# Redesigning a nanobody against a SixA family protein

The target is a SixA phosphatase family protein from *Parolsenella catena*, possibly a single domain of it. The site spans one face of a helix and the neighboring loop and strands. All structures and binding effects described here were computed, and none was measured.

Target sequence: MARTLILVRHGKAQKPQLGLADADRALVPGAAEALAATYRTAFALLRGMESAELWVSPALRARQTAAQVSRALVGNGVKIGADRELPCLLEQDVDAFHKLIEQSAEDTCIVAVGHIPFMEDELVDLTG

Starting nanobody: EVQLVESGGGLVQAGGSLRLSCVASGITISNNPLAWYRQPPGNERDWVATIIDGSLHYADSVKGRFTVSRDNAKNTLYLQMNSLEPEDTATYYCWDFEYIIWGQGTLVTVSS

Predicted structure:
């Protein structure tokens, strides 16, 4: 069996502002509700899987997005096997991320919630 | 004013038990997805357990030793911690997925 890796960019968030730490930028009003609606359908593809691991950037916007991923997984009958806060997703440390993937079980389903450009760079690395 | 207040932390010997409480005010937590996290000294915050839509989910490191439960009448989330180990030493936080808020945390120290 192969690992399943799903890369999720955090939802629409507050723009950078003076006096607001980057890690504290939150999703804009209404974004969580829109994600909930989208994710219910999108994560139906994982029905039949026993569990999935959440790998989440420590940024608030990623945690808020991952909350909606969690609801969608459970709503589709998928248990949460882990909920890991991973600084490498915020720090854009591709090597650390790849090492963690290699250490995971071969049949693990991973839903990683992170940021651009990291998520776009990972797609290029993994596909080609 | 919406708040989550953790309590019940303290010093306990290895092998002991402790029950943490997270009391919500300004919101009703019935049916909300809720979680416990912990932050060991000098380390990142680790996931402990989640209660969501009647399902209970635990980190492997605590499975079989910790139990999450909810008392809707008291608007309170609990974490029962048994067979405590020094590695369980951390500040424990509860988190409400619907309101996206953290509590102030409660410190648990497990001495060998």
């Amino acid at each position: 069996m192969a690992r399943t890796l799903i890369l999720v960019r955090h939802g629409k968030a507050q723009k950078p502002q003076l006096g607001l730490a980057d890690a504290d930028r939150a999703l804009v009003p209404g974004a969580a509700e829109a994600l909930a609606a989208t994710y219910r359908t999108a994560f139906a593809l994982l029905r039949g899987m026993e569990s999935a691991e959440l790998w989440v950037s420590p940024a608030l916007r990623a945690r808020q997005t991952a909350a909606q991923v969690s609801r969608a997984l459970v709503g589709n009958g998928v248990k949460i096997g882990a909920d890991r806060e991973l600084p490498c997703l915020l720090e854009q440390d591709v090597d650390a991320f790849h090492k963690l993937i290699e250490q995971s079980a071969e049949d693990t389903c991973i839903v990683a919630v992170g940021h651009i450009p990291f998520m776009e760079d990972e797609l290029v690395d993994l596909t080609g | 004013e919406v708040q989550l207040v953790e309590s019940g932390g303290g010093l306990v010997q290895a092998g002991g038990s402790l029950r943490l409480s997270c009391v919500a005010s300004g919101i009703t937590i019935s049916n909300n997805p809720l979680a416990w996290y912990r932050q060991p000294p000098g380390n990142e915050r680790d996931w402990v357990a989640t209660i969501i839509d009647g399902s209970l989910h635990y980190a492997d490191s605590v499975k079989g030793r910790f139990t999450v439960s909810r008392d809707n009448a008291k608007n309170t989330l609990y974490l029962q911690m048994n067979s405590l180990e020094p590695e369980d030493t951390a500040t424990y936080y509860c988190w409400d997925f619907e309101y996206i808020i953290w509590g102030q945390g409660t410190l648990v120290t497990v001495s060998s």

Numbering is sequential along each chain and follows no antibody scheme. Every swap was made in the binder, and each step was compared with the incumbent, the best design up to that point.

## Step 1: P33->K and H57->T

This pair was disfavored by the calculation. P33 in CDR1 had rested against target R71, while H57 in CDR2 lay along target K79 and I80 and hydrogen-bonded to the I80 backbone. Lysine may have repelled R71, but the variant had no reliable pose in which to check.

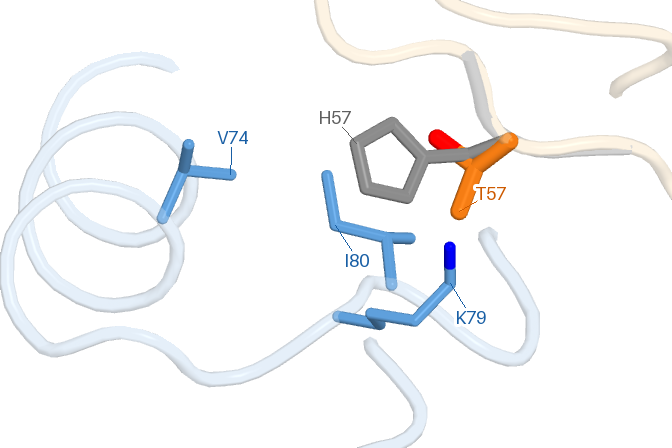
H57->T overlaid on the incumbent's pose near V74, K79 and I80, with the old side chain gray, the new one orange and target residues blue. Dashes in these pictures mark polar contacts in a single prediction; the text counts only contacts that most of the models share.

## Step 2: T50->F, I52->H and I100->Y

The modelled interaction got weaker. In CDR2, T50 had grazed target I80, and I52 had covered target S70, R71 and V74. I100 in CDR3 had met target L60 and Q64. Three new rings may have crowded the interface, though the docking was too uncertain to tell.

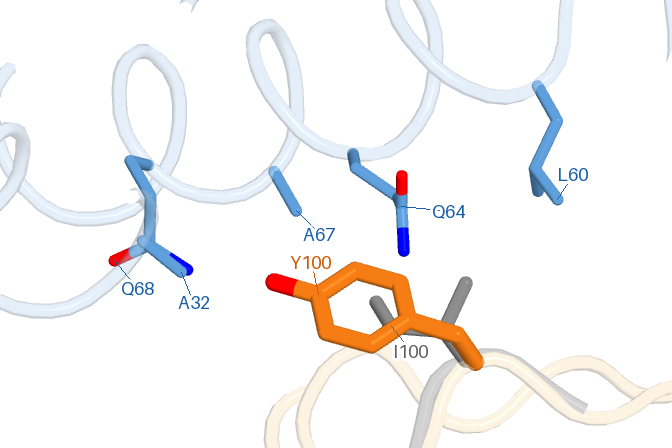
I100->Y overlaid on the incumbent's pose near target L60, Q64, A67 and Q68.

## Step 3: P33->F

The predicted effect was negative. Phenylalanine offered target R71 a broader surface than proline, but no dependable complex emerged with it in this background.

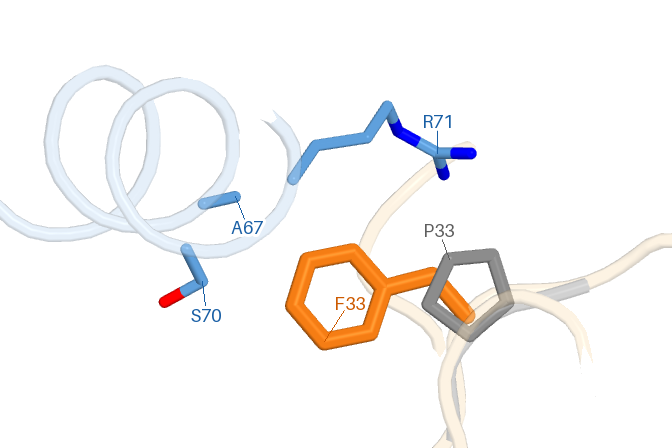
P33->F with target A67, S70 and R71.

## Step 4: I100->N

The calculation disfavored this swap, and the binder's position became uncertain. A polar amide was plausibly a poorer partner than isoleucine for target L60.

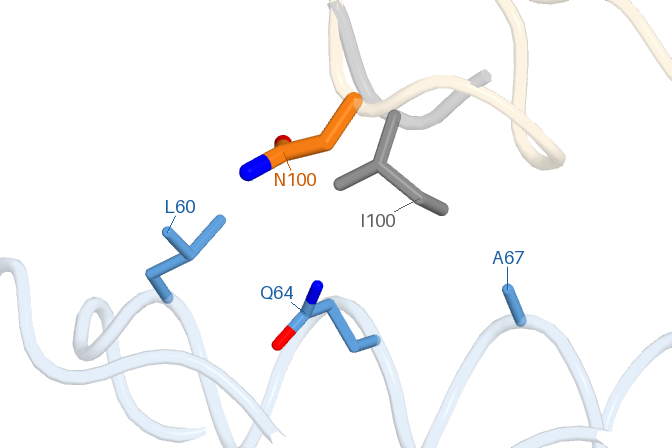
I100->N overlaid on the incumbent's pose near target L60, Q64 and A67.

## Step 5: P33->L and D53->F

Together these weakened the modelled interaction. Leucine replaced the proline against target R71, and phenylalanine removed a CDR2 charge that had no stable partner. Without a trustworthy pose, neither could be singled out.

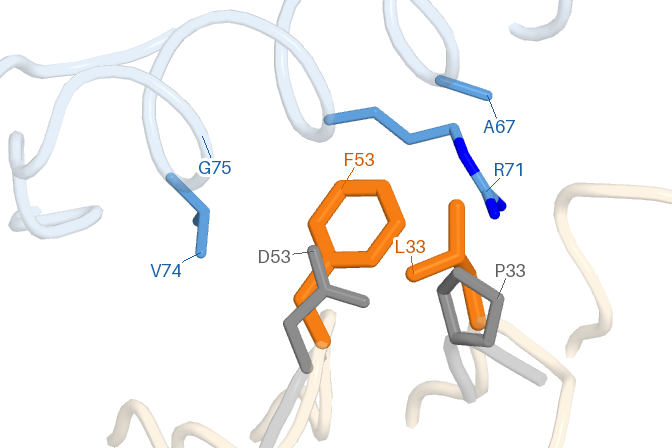
P33->L and D53->F overlaid on the incumbent's pose near target A67, R71 and V74.

## Step 6: T50->Y and D53->N

The pair had a negative predicted effect and docked ambiguously. T50 had only skimmed target I80 and D53 had no lasting contact, so the old contacts offered little explanation.

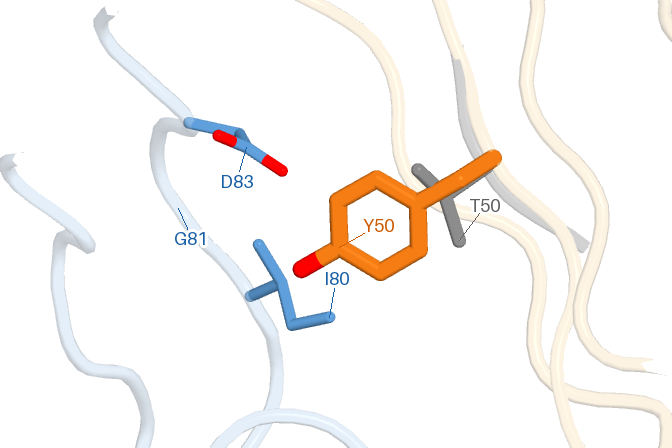
T50->Y overlaid on the incumbent's pose near target I80, G81 and D83.

## Step 7: E98->Q

This CDR3 swap was disfavored by the calculation. E98 had formed a salt bridge with target R71. Glutamine keeps the shape but drops the charge, so losing that bridge may explain why no convincing pose remained.

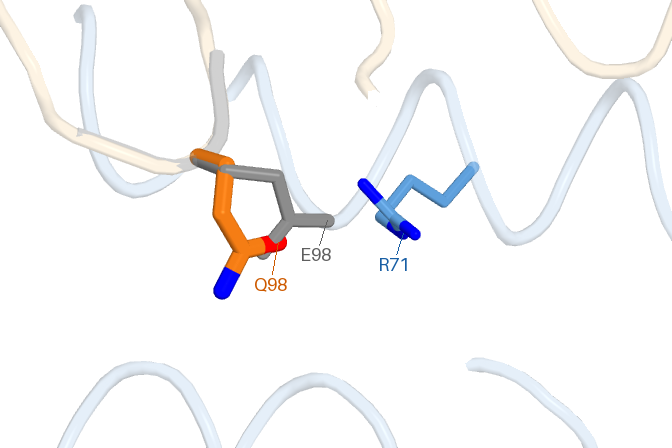
E98->Q overlaid on the incumbent's pose near target R71.

## Step 8: Y58->F

The modelled interaction got weaker, and the pose was unresolved. Y58 in CDR2 had only brushed target G81, which did not explain why deleting one hydroxyl mattered.

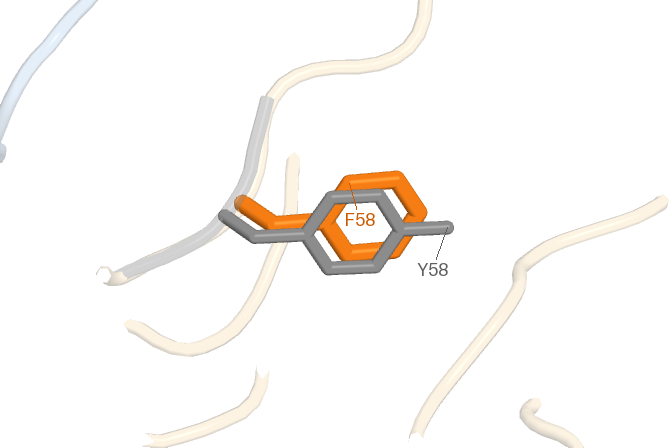
Y58->F, with no target residue close enough to draw.

## Step 9: L56->E and Y58->Q

The calculation disfavored these CDR2 swaps and could not place the binder reliably. L56 had made no consistent target contact and Y58 almost none, leaving the cause unclear.

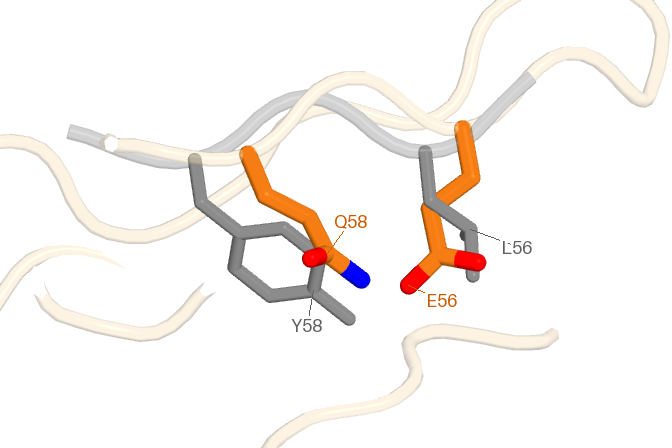
L56->E and Y58->Q, with no target residue close enough to draw.

## Step 10: T50->G and L56->F

The predicted effect was negative. Glycine removed the side chain grazing target I80, and phenylalanine enlarged a position with no regular contact. Shrinking position 50 had fared no better than enlarging it, though always alongside other swaps and without a credible pose.

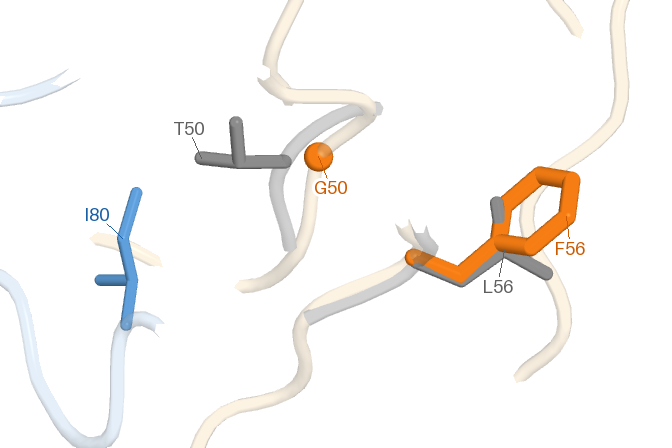
T50->G and L56->F overlaid on the incumbent's pose near target I80.

## Step 11: D53->N and W95->F

This pair weakened the modelled interaction. W95 in CDR3 had leaned on target R63, and a smaller ring may have covered it less well. However, D53 lost its charge at the same time, and the complex was poorly defined.

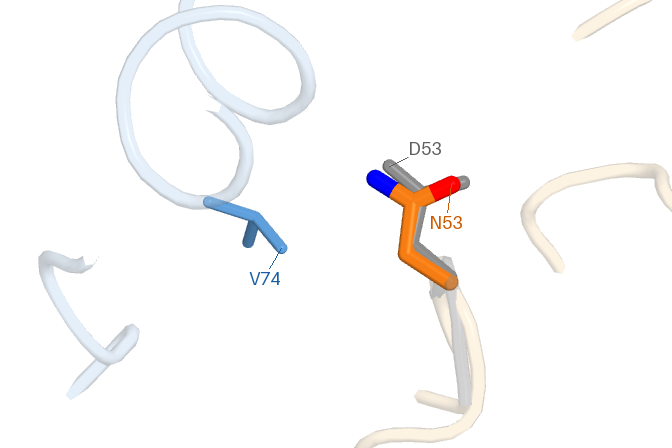
D53->N overlaid on the incumbent's pose near target V74.

## Step 12: I100->L

Leucine was disfavored by the calculation. It kept the size and hydrophobicity that isoleucine had presented to target L60 and Q64, yet gave no firm pose. The starting complex may have been marginal enough for even mild swaps to unsettle it.

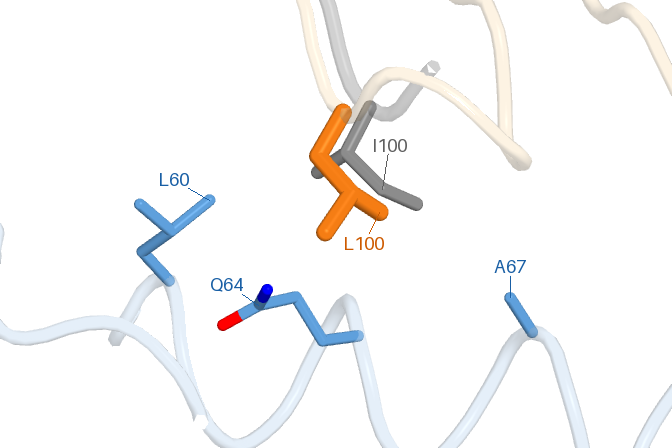
I100->L with target L60, Q64 and A67.

## Step 13: I100->T

The predicted effect was negative, again with uncertain docking. Threonine kept isoleucine's branching near the backbone but offered target L60 less nonpolar surface, a possible cost.

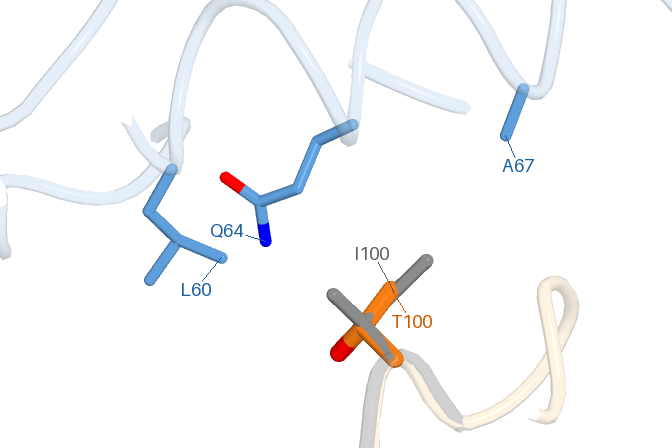
I100->T overlaid on the incumbent's pose near target L60, Q64 and A67.

## Step 14: F97->R

The modelled interaction got much stronger. F97 in CDR3 had touched only target A67. Arginine lay across target A66 and A67 and formed a salt bridge with target D83, probably anchoring the binder to both helix and strand. Binder I100 gained contact with target R63, while W95 lost it. This design became the incumbent.

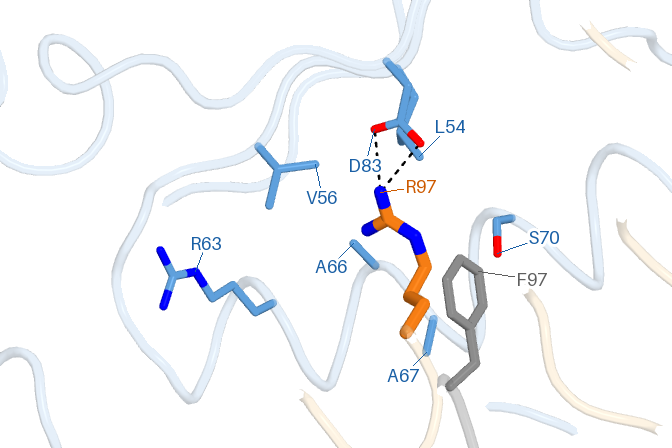
F97->R with target R63, A66, A67, S70 and D83.

## Step 15: N32->A, P33->F and I100->V

The predicted effect was roughly neutral, so the incumbent stayed. In CDR1, alanine gave up N32's faint contact with target R71, and F33 sat on target A67 and S70 instead of R71. V100 kept target L60 and R63 but lost Q64. Binder D53 gained a salt bridge to R71 as binder N31 lost its backbone hydrogen bond to it, so gains and losses may have cancelled.

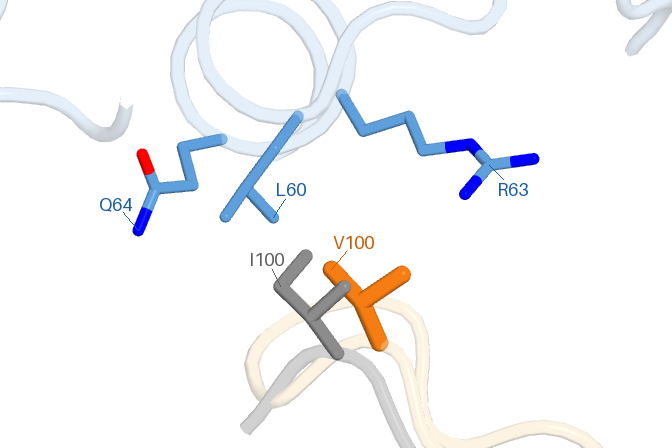
I100->V with target L60, R63 and Q64.

## Step 16: P33->F and I100->V

The calculation disfavored this pair. F33 met target A67 and R71, V100 again lost target Q64, and R71 again traded binder N31 for D53. Only the retained N32 distinguished this design from step 15, suggesting that alanine suited position 32 better beside F33.

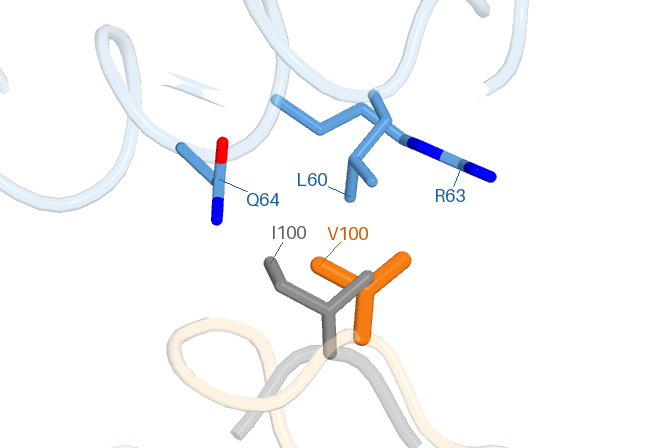
I100->V beside target L60, R63 and Q64.

## Step 17: P33->F and H57->Y

The modelled interaction got much weaker. Both swaps enlarged interface residues, one facing target R71 and the other target K79 and I80. Tyrosine may also have cost histidine's hydrogen bond, but no reliable pose was available to separate these possibilities.

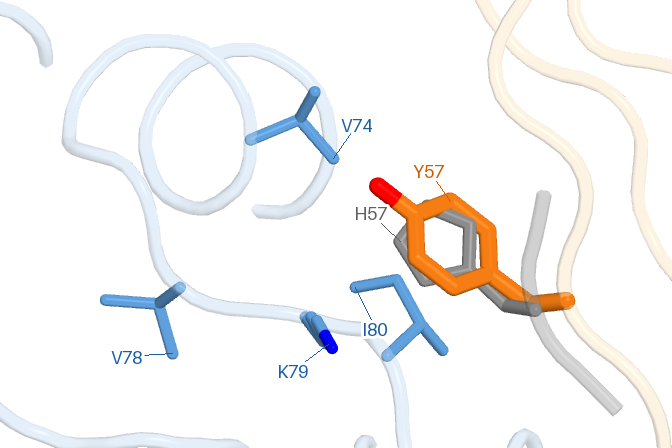
H57->Y with target V74, V78, K79 and I80.

## Step 18: N32->A and P33->F

This pair was favored by the calculation and joined R97 in the new incumbent. F33 spread over target A67, S70 and R71, while A32 made no steady contact. Binder D53 bridged to R71, N31 lost its hydrogen bond, and R97 left A67. The small alanine may have let CDR1 accommodate the ring. Compared with step 15, keeping I100 appeared helpful here.

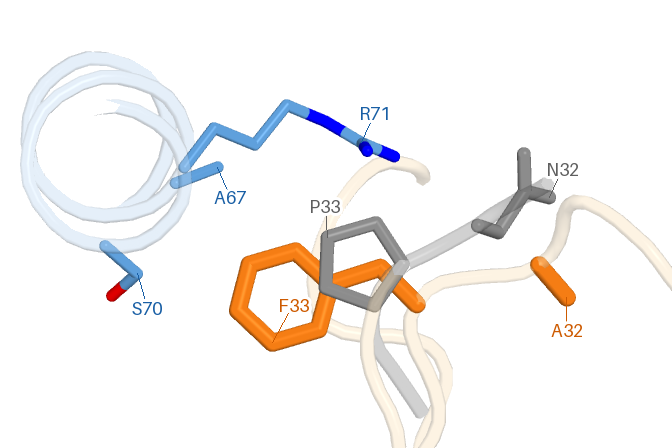
N32->A and P33->F with target A67, S70 and R71.

## Step 19: H57->Y, Y99->K and I100->V

The predicted effect was positive, and all three swaps were kept. Y57 lost the hydrogen bond to the target's I80 backbone but added V74 to its contacts with K79 and I80. Position 99 in CDR3 had no steady contact before or after. V100 touched target L60, R63 and Q64, the last of which I100 had lost in the incumbent.

Binder E98 also gained packing against target A67 and R71 and a hydrogen bond to Q68. No single swap could be credited. Both Y57 and V100 had appeared in disfavored designs, so their value probably depended on their surroundings.

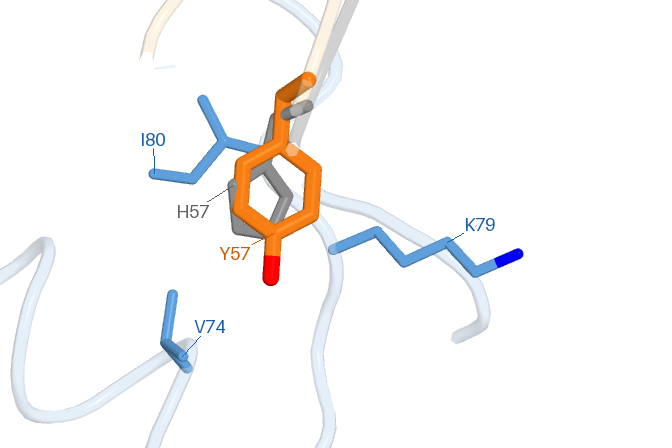
H57->Y with target V74, K79 and I80.

## The resulting design

The best design carried N32->A, P33->F, H57->Y, F97->R, Y99->K and I100->V. Its modelled interaction was much stronger than the starting one, and its interface was predicted with confidence.

Final nanobody: EVQLVESGGGLVQAGGSLRLSCVASGITISNAFLAWYRQPPGNERDWVATIIDGSLYYADSVKGRFTVSRDNAKNTLYLQMNSLEPEDTATYYCWDREKVIWGQGTLVTVSS

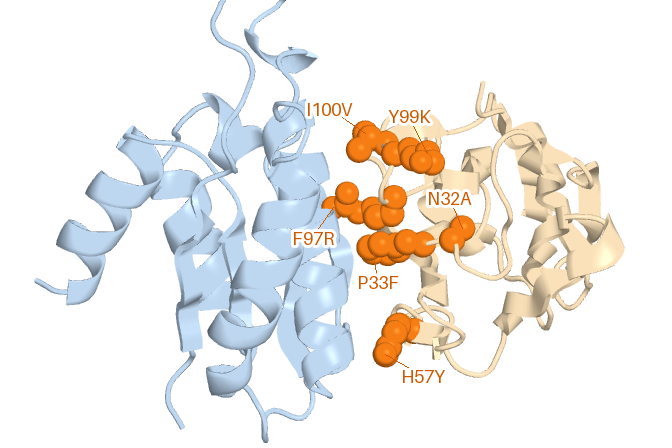
The final complex, with the target pale blue, the binder pale orange and the changed side chains as orange spheres.

## What this target wants

The predictions most clearly favor arginine at binder position 97, bridging to target D83 and hydrogen-bonding to the R63 backbone. They also favor acids at 53 and 98 around target R71, with phenylalanine at 33 covering the helix and alanine beside it at 32.

Aromatic and aliphatic side chains carried the rest of the modelled interface. Binder Y37 hydrogen-bonded to target D83, W47 covered I80 through D83, and I52 and Y57 shared V74. Binder W95 met target R63 and E85, and a branched hydrophobic residue at 100 met L60.

The predictions argue against neutralizing E98, making position 100 polar, or adding F33 while keeping N32. The first two warnings are tentative, since they came from a starting design that lost its pose under many different swaps. Extra positive charge near target R63 also deserves caution, because binder R45 already sat close to it, though that was never tested.